# Nanobody substitutions at the interface with an Mrr-like N-terminal domain

The target is a bacterial protein, the restriction system protein Mrr-like N-terminal domain-containing protein.

Target sequence: MTIPDYQTLMLPVLAIAAEGETRVPLVADKIANMVGLTEEEREQMLPSGKQRLLHNRIHWAKFYMTKAGLIKSPKRGLFIATDAGRTLLAKQPTSIDVELLKSYPTFVEFYGAASSGALSIETP

Starting nanobody, numbered sequentially along the chain: EVQLVESGGGVVQPGGSLRLSCAASGFILSISMMYWYRQAAGIERELIASIFAGGLTRYVDSVKGRFTISRDNSENTMYLQMNSLRAEDTGLYYCAKDTLRATYRDILRGEGLYWGQGTLVTVSS

Co-folded model of the target and the binder:
Amino acid sequence: MTIPDYQTLMLPVLAIAAEGETRVPLVADKIANMVGLTEEEREQMLPSGKQRLLHNRIHWAKFYMTKAGLIKSPKRGLFIATDAGRTLLAKQPTSIDVELLKSYPTFVEFYGAASSGALSIETP
Amino acid sequence: EVQLVESGGGVVQPGGSLRLSCAASGFILSISMMYWYRQAAGIERELIASIFAGGLTRYVDSVKGRFTISRDNSENTMYLQMNSLRAEDTGLYYCAKDTLRATYRDILRGEGLYWGQGTLVTVSS
């Protein structure tokens, strides 16, 4: 099985962050276990060789949800779900994707500006 | 307070089916990492199936294709549908929920979990 893309990872990432402060390495461990990634898949790197693909995709999921106000970072390296993030989870969504994030004004503002030519418009 | 209550165990013939239930309270099951374990006499508890938010599921090889994990979000309940049961499936079945700090190694060792009391499944001719 391949590593899930960043949109697929949004719901699991938010769900883990809703239970308390967490870090990308712990989230990656939980997700890799949950999906049953092989050792080879867990160690798969970006072409640059500087970051694991799974960690990179979790960072992008976290980043987009932060722009939607669903996640916040109280300290460098830590993140947690906001009240808005917990409210979304209480609705028990089957998935979270960019289309859902467009229902958040702060995300729409970010995404509209990103679409006009900024580096952040590149999909991960 | 996290509470898990298993039910649905019983005696069944080889080739038969049972559906186990795990009723959860104190948390939202549908967005939690949830597990089924089983324990046969003289053997350590064995992780057999897991389910997480978005419907992601995983099974060990010995039950894959025969067991299906699912949930009913409106009832905050997880299920294990067990088909084509075999004598070696006999054991005490537990549902479990991870704690925030539990790692993969913890889960494999049956650590860092909230447990139910278990429900007995006996497969005999």
């Amino acid at each position: 099985m391949t590593i899930p893309d960043y949109q697929t990872l949004m719901l699991p990432v938010l769900a883990i962050a809703a239970e308390g402060e967490t870090r990308v390495p712990l989230v990656a461990d939980k997700i890799a276990n949950m999906v049953g990634l092989t050792e080879e898949e867990r160690e798969q790197m970006l072409p640059s060789g500087k970051q694991r693909l799974l960690h990179n995709r979790i960072h992008w999921a976290k980043f987009y949800m932060t722009k939607a106000g669903l996640i916040k970072s109280p300290k460098r390296g830590l993140f947690i779900a906001t009240d808005a993030g917990r409210t979304l989870l209480a609705k028990q969504p089957t998935s979270i994707d960019v289309e859902l994030l467009k229902s958040y004004p702060t995300f729409v503002e970010f995404y509209g500006a990103a679409s006009s030519g900024a580096l952040s418009i590149e999909t991960p | 307070e996290v509470q898990l209550v298993e039910s649905g165990g019983g005696v069944v013939q080889p080739g038969g089916s049972l559906r186990l239930s795990c009723a959860a309270s104190g948390f939202i099951l549908s967005i939690s990492m949830m597990y089924w374990y089983r324990q046969a006499a003289g053997i350590e508890r064995e992780l057999i199936a897991s389910i997480f938010a978005g419907g992601l599921t995983r099974y060990v090889d010995s039950v894959k294709g025969r067991f299906t994990i699912s949930r009913d979000n409106s009832e905050n309940t997880m299920y294990l549908q067990m088909n084509s049961l075999r004598a070696e499936d006999t054991g005490l079945y537990y549902c479990a929920k991870d704690t925030l700090r539990a790692t993969y190694r913890d889960i494999l060792r049956g650590e860092g979990l909230y447990w139910g009391q278990g429900t007995l499944v006996t497969v005999s001719s």

All structures and binding outcomes described here are computed predictions, and none has been measured experimentally.

## CDR2 and CDR3 near target Asn33 and Glu19

Step 1 changes Arg58 to Val in the binder's CDR2, and the variant is predicted to bind far more weakly than the starting design, which serves as the reference. Arg58 hydrogen-bonds to the backbone of target Asn33 and rests against target Gly36. With valine, the nanobody has no reliable placement on the target. A short, nonpolar side chain probably cannot replace arginine's reach or its hydrogen-bond donors.

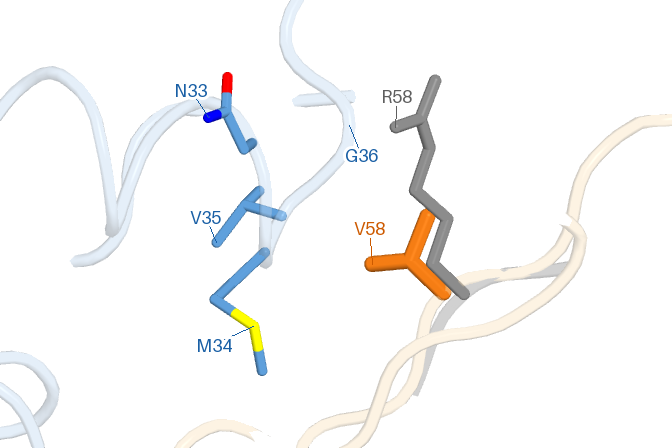
Arg58 to Val beside target Asn33, Met34 and Gly36, with the old side chain in gray, the new one in orange and target residues in blue. Throughout, dashed lines are the polar contacts of just the one model drawn; the text counts only contacts that most of the models share.

Step 2, Leu100 to Asp in CDR3, comes out far behind in the prediction. Leucine lies against target Glu19 and Gly20, and its backbone hydrogen-bonds to target Lys30. The aspartate complex is too uncertain to interpret, but a negative charge so near Glu19 is a plausible source of repulsion.

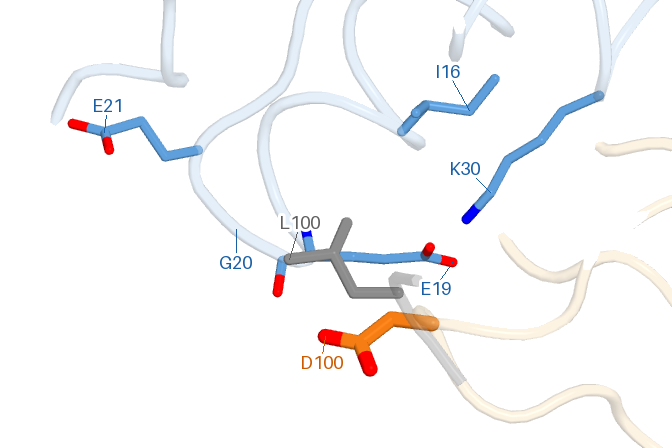
Leu100 to Asp, with target Glu19, Gly20, Glu21 and Lys30.

Step 3 changes Arg58 to Tyr, and this variant is expected to be a much weaker binder. No dependable binding mode emerges to replace arginine's contacts with target Asn33 and Gly36. Tyrosine is large and can donate a hydrogen bond, so the result suggests that arginine's flexibility, length or positive charge matters more than bulk.

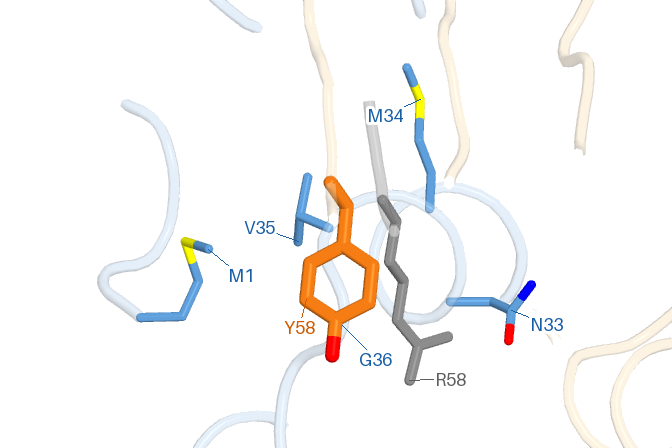
Arg58 to Tyr, with the target segment from Asn33 to Gly36.

In step 4, Leu100 to Ala leaves predicted binding about the same, and the reference is retained. Alanine still touches target Glu19 and Gly20. The backbone hydrogen bond to target Lys30 disappears, as does the bond from binder Arg101 to the backbone of target Glu21, but binder Asp98 is no longer close to the like charge of Glu19. These changes may offset one another, and leucine's extra carbons appear to add little.

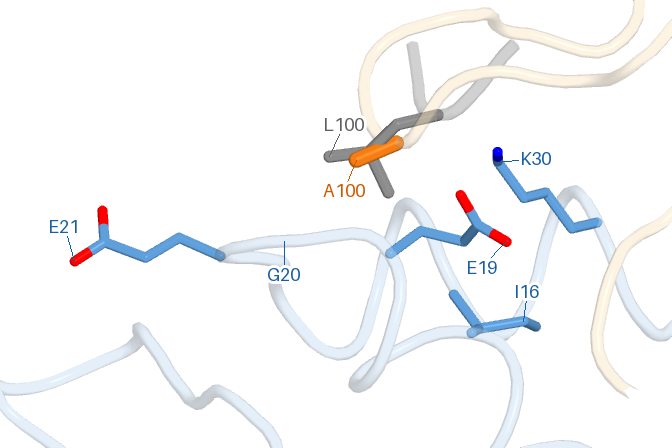
Leu100 to Ala, with target Glu19, Gly20, Glu21 and Lys30.

Step 5, Tyr104 to Ile in CDR3, is computed to be strongly unfavorable. Tyr104 leans on target Asn33 while its backbone hydrogen-bonds to target Asp29, on the same helix. The variant cannot be placed with confidence. Isoleucine has the same backbone groups, so the likely problem is the loss of the flat ring or a change in loop shape caused by branching near the backbone.

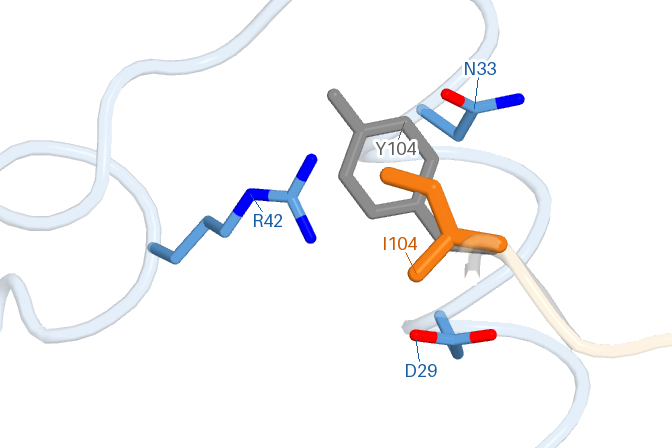
Tyr104 to Ile, with target Asp29, Asn33 and Arg42.

## CDR2 at target Leu11, and the CDR3 loop

Step 6 changes Ala53 to Pro in CDR2, and the variant is predicted to bind more tightly. Proline keeps alanine's contact with target Leu11, and binder Met33 gains a contact with target Ile16. The nonpolar ring suits this hydrophobic helix surface, and its restricted backbone may steady CDR2 in a useful shape. The Pro53 design becomes the reference.

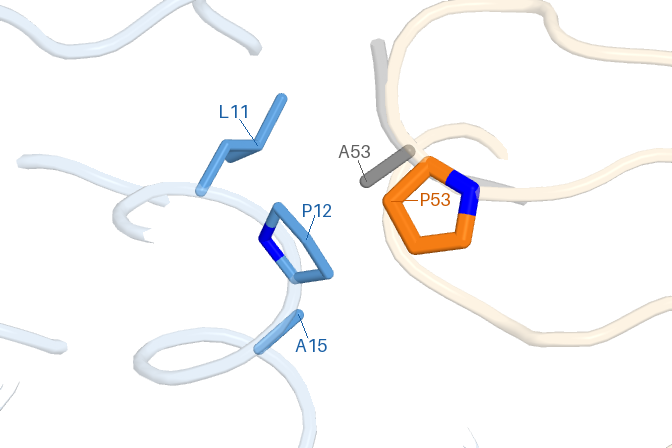
Ala53 to Pro, with target Leu11, Pro12 and Ala15.

In step 7, Leu100 to Gly comes out ahead in the prediction and is carried forward with Pro53. Glycine gives up leucine's packing and backbone hydrogen bond, and only grazes target Ile16, Glu19, Leu26 and Lys30. Hydrogen bonds from binder Tyr35 to target Asn33 and from binder Thr99 to Lys30 are also lost. In return, Pro53 reaches target Ala15, and binder Asp98 no longer sits close to Glu19. Alanine also relieves that repulsion without a predicted gain, so glycine's small size or backbone freedom is the likelier explanation.

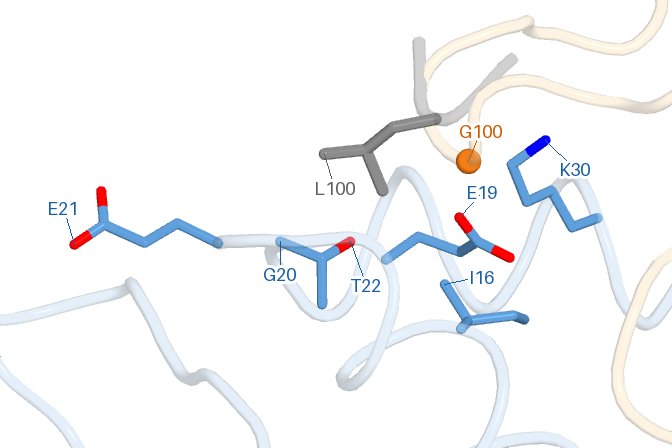
Leu100 to Gly, with target Ile16, Glu19, Gly20 and Lys30.

Step 8 changes Ile107 to Tyr in CDR3, giving what is expected to be a far weaker binder. Ile107 makes only marginal contact with target Asn33, yet the variant has no trustworthy bound arrangement. The contacts do not explain a loss this large, although isoleucine may help support the loop's own fold.

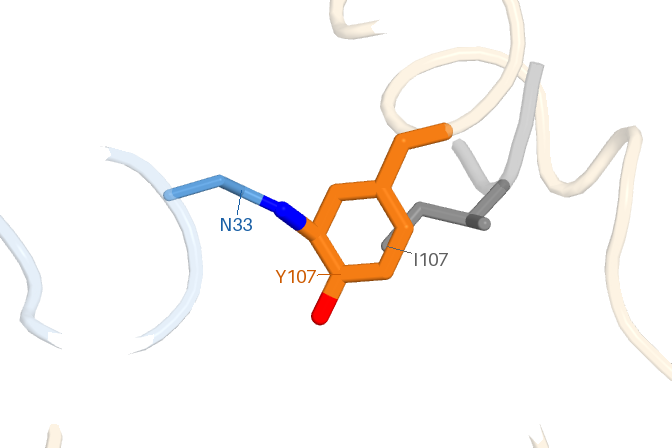
Ile107 to Tyr, with target Asn33.

Step 9, Gly100 to Ala, is computed to be highly unfavorable. Alanine restores packing against target Glu19 and Gly20, along with the backbone hydrogen bond from binder Thr99 to target Lys30. Binder Asn73 also gains a hydrogen bond to target Gln92, while binder Arg58 loses its bond to target Asn33. Such scattered changes suggest that even a methyl group here shifts how the whole nanobody sits.

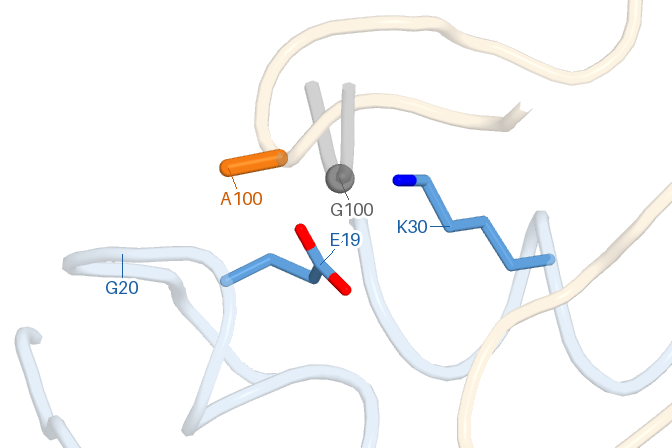
Gly100 to Ala, with target Glu19, Gly20 and Lys30.

## CDR1 and its neighboring loops on the target helices

Step 10 changes Met33 to Tyr in CDR1, and the variant is expected to be a stronger binder. Methionine contacts target Ile16, Lys30 and Met34. Tyrosine gives up Met34, keeps the other contacts and adds a hydrogen bond to the backbone of target Pro12. Its ring appears to fit the nonpolar surface between the helices while its hydroxyl reaches a polar partner. Tyr33 joins Pro53 and Gly100 in the reference.

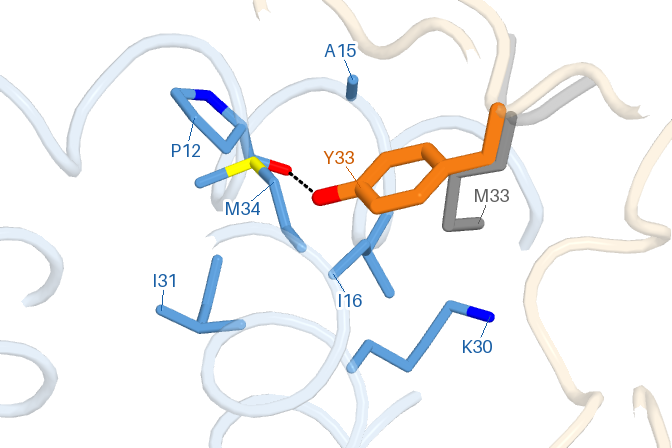
Met33 to Tyr, with target Pro12, Ile16, Lys30 and Met34.

Step 11, the reverse substitution Pro53 to Ala, falls far behind in the prediction. Alanine retains target Leu11 but loses Ala15. Binder Tyr33 loses its hydrogen bond to target Pro12 and meets target Met34, which binder Arg58 no longer touches. New contacts from binder Phe52 to Pro12 and Ala15 do not compensate. Proline therefore seems to position its neighbors as well as providing its own packing.

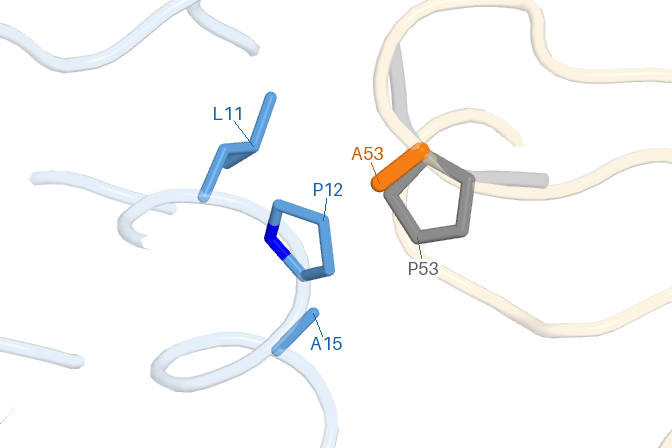
Pro53 to Ala, with target Leu11, Pro12 and Ala15.

Step 12 repeats Gly100 to Ala, now with Tyr33 present, and the variant is predicted to bind much more weakly. Alanine again meets target Glu19 and Gly20, and binder Thr99 regains its backbone bond to target Lys30. Binder Thr103 picks up target Leu26, while Tyr33 gains packing against target Pro12 and loses it against Lys30. Since alanine also trails glycine with Met33 in place, the penalty is unlikely to arise from Tyr33 alone.

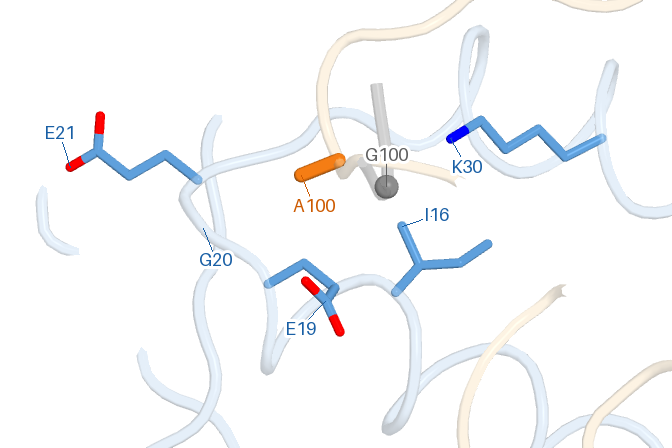
Gly100 to Ala, with target Ile16, Glu19, Gly20 and Lys30.

In step 13, Ile31 to Glu in CDR1 is computed to be very unfavorable. Isoleucine makes a hydrophobic contact with target Leu89, whereas the glutamate variant finds no convincing position on the target. Holding a carboxylate against leucine would probably strip water from the charge without supplying a polar partner.

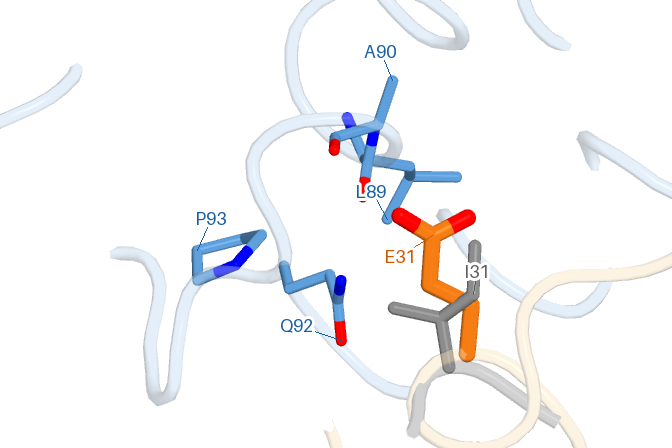
Ile31 to Glu, with the variant overlaid on the earlier design's pose near target Leu89, Ala90 and Gln92.

## The surface around target Glu19, Lys30 and Met34

Step 14 changes Gly100 to Asn, and the result is expected to be a much weaker binder. Where glycine makes only light contact, asparagine lies against target Glu19 and Gly20 and hydrogen-bonds to the backbone of target Gly20 and Glu21. Binder Thr99 recovers its bond to target Lys30, but binder Tyr33 loses its packing there. The added hydrogen bonds apparently count for less than the fit that glycine allows.

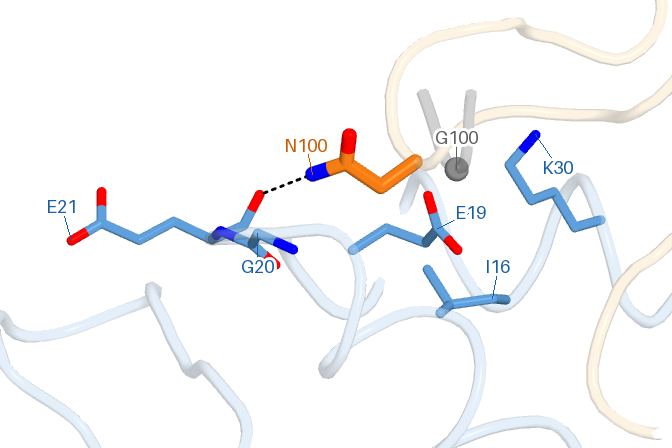
Gly100 to Asn, with target Glu19, Gly20, Glu21 and Lys30.

With step 15, Lys97 to Asn in CDR3, the nanobody is predicted to bind far more weakly. Lys97 forms a salt bridge with target Glu19, and after the substitution the complex is no longer modelled reliably. Asparagine is shorter and neutral, which points to the lost charge pair as the probable cause.

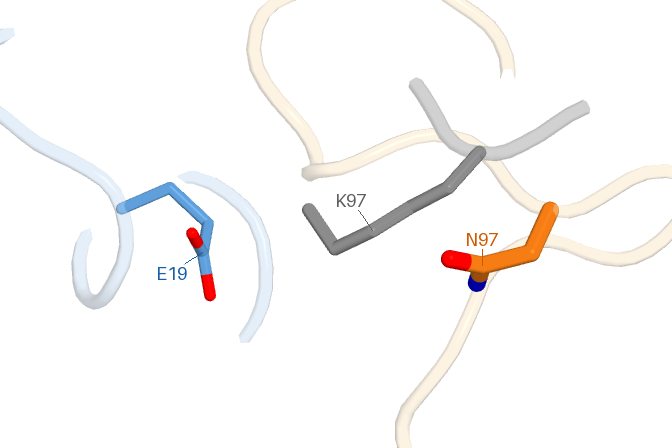
Lys97 to Asn, with target Glu19.

Step 16, Gly100 to Arg, comes out far behind the reference in the prediction. Arginine adds contacts with target Glu19 and Gly20 and a hydrogen bond to the backbone of target Glu21. However, binder Asp98 is again close to Glu19, and binder Tyr33 loses contact with target Lys30. A positive charge might seem suited to this acidic patch, but accommodating a side chain appears to cost more than it returns.

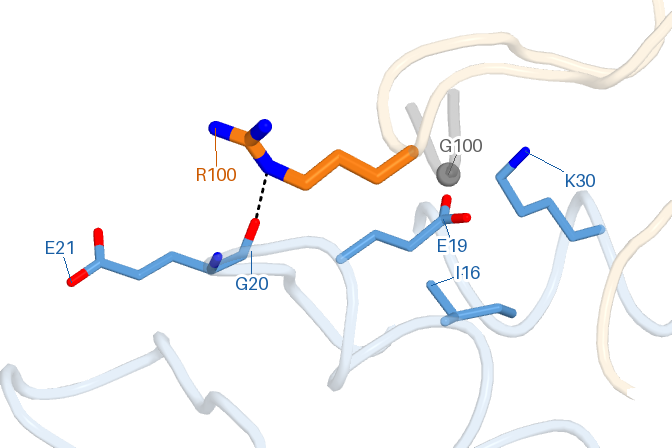
Gly100 to Arg, with target Glu19, Gly20, Glu21 and Lys30.

Step 17 changes Ala102 to Val in CDR3, a substitution computed to be strongly unfavorable. Both residues make the same backbone hydrogen bond to target Lys30, so the contacts leave the result unexplained. Valine's branched side chain may crowd or strain the loop.

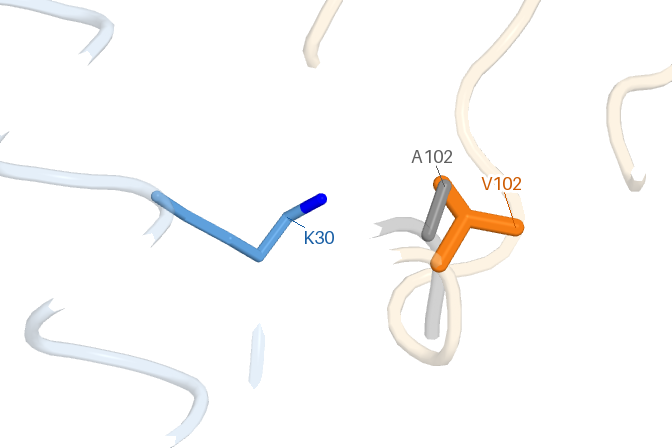
Ala102 to Val, with target Lys30.

In step 18, Leu56 to Ile in CDR2 comes out about level in the prediction, and the reference keeps leucine. Leucine touches target Met34 and Val35, while isoleucine touches only Met34. The position seems to tolerate a similar hydrophobic shape, with little depending on the Val35 contact.

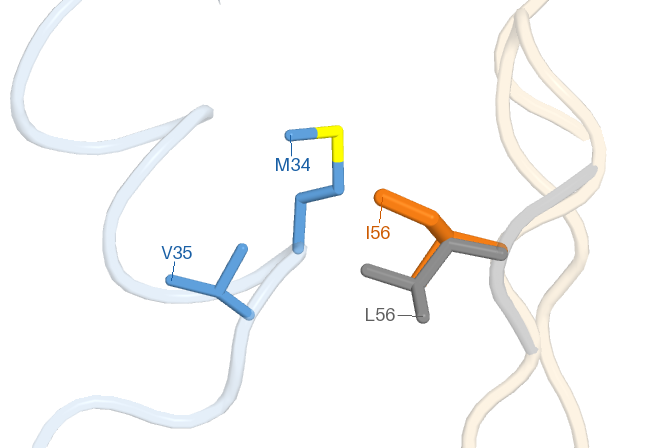
Leu56 to Ile, with target Met34 and Val35.

## The interface as a whole

The best design is the reference established in step 10. It carries Met33 to Tyr, Ala53 to Pro and Leu100 to Gly, and is predicted to bind far more tightly than the starting nanobody, with a confidently modelled interface.

Final nanobody sequence: EVQLVESGGGVVQPGGSLRLSCAASGFILSISYMYWYRQAAGIERELIASIFPGGLTRYVDSVKGRFTISRDNSENTMYLQMNSLRAEDTGLYYCAKDTGRATYRDILRGEGLYWGQGTLVTVSS

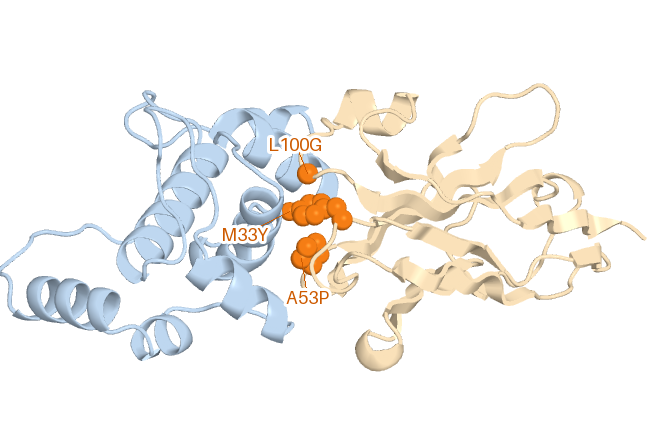
The final complex, with the target in pale blue, the binder in pale orange and the side chains that differ from the start as orange spheres.

The predictions favor a binder that covers the target's helices with nonpolar side chains. Binder Pro53 sits on target Leu11 and Ala15, binder Phe52 and Leu56 cover target Met34, and binder Ile31 meets target Leu89. At binder position 33, tyrosine is preferred to methionine, combining packing against target Ile16 and Lys30 with a hydrogen bond to the Pro12 backbone. Position 56 accepts either leucine or isoleucine.

The favored design also matches the target's charges, pairing binder Lys97 with target Glu19 and binder Asp98 with target Lys30, although only Lys97 is tested by substitution. The backbones of binder Ala102 and Tyr104 hydrogen-bond to target Lys30 and Asp29, respectively. Arginine is the preferred residue among those tried at binder position 58, and in the final model it rests against target Met34.

The predictions argue against acidic residues at binder positions 31 and 100, against asparagine in place of Lys97, and against the CDR3 shape changes brought by Val102, Ile104 or Tyr107. At position 100 they favor glycine over every alternative tried, even those that add contacts, so this part of the loop is best left without a side chain.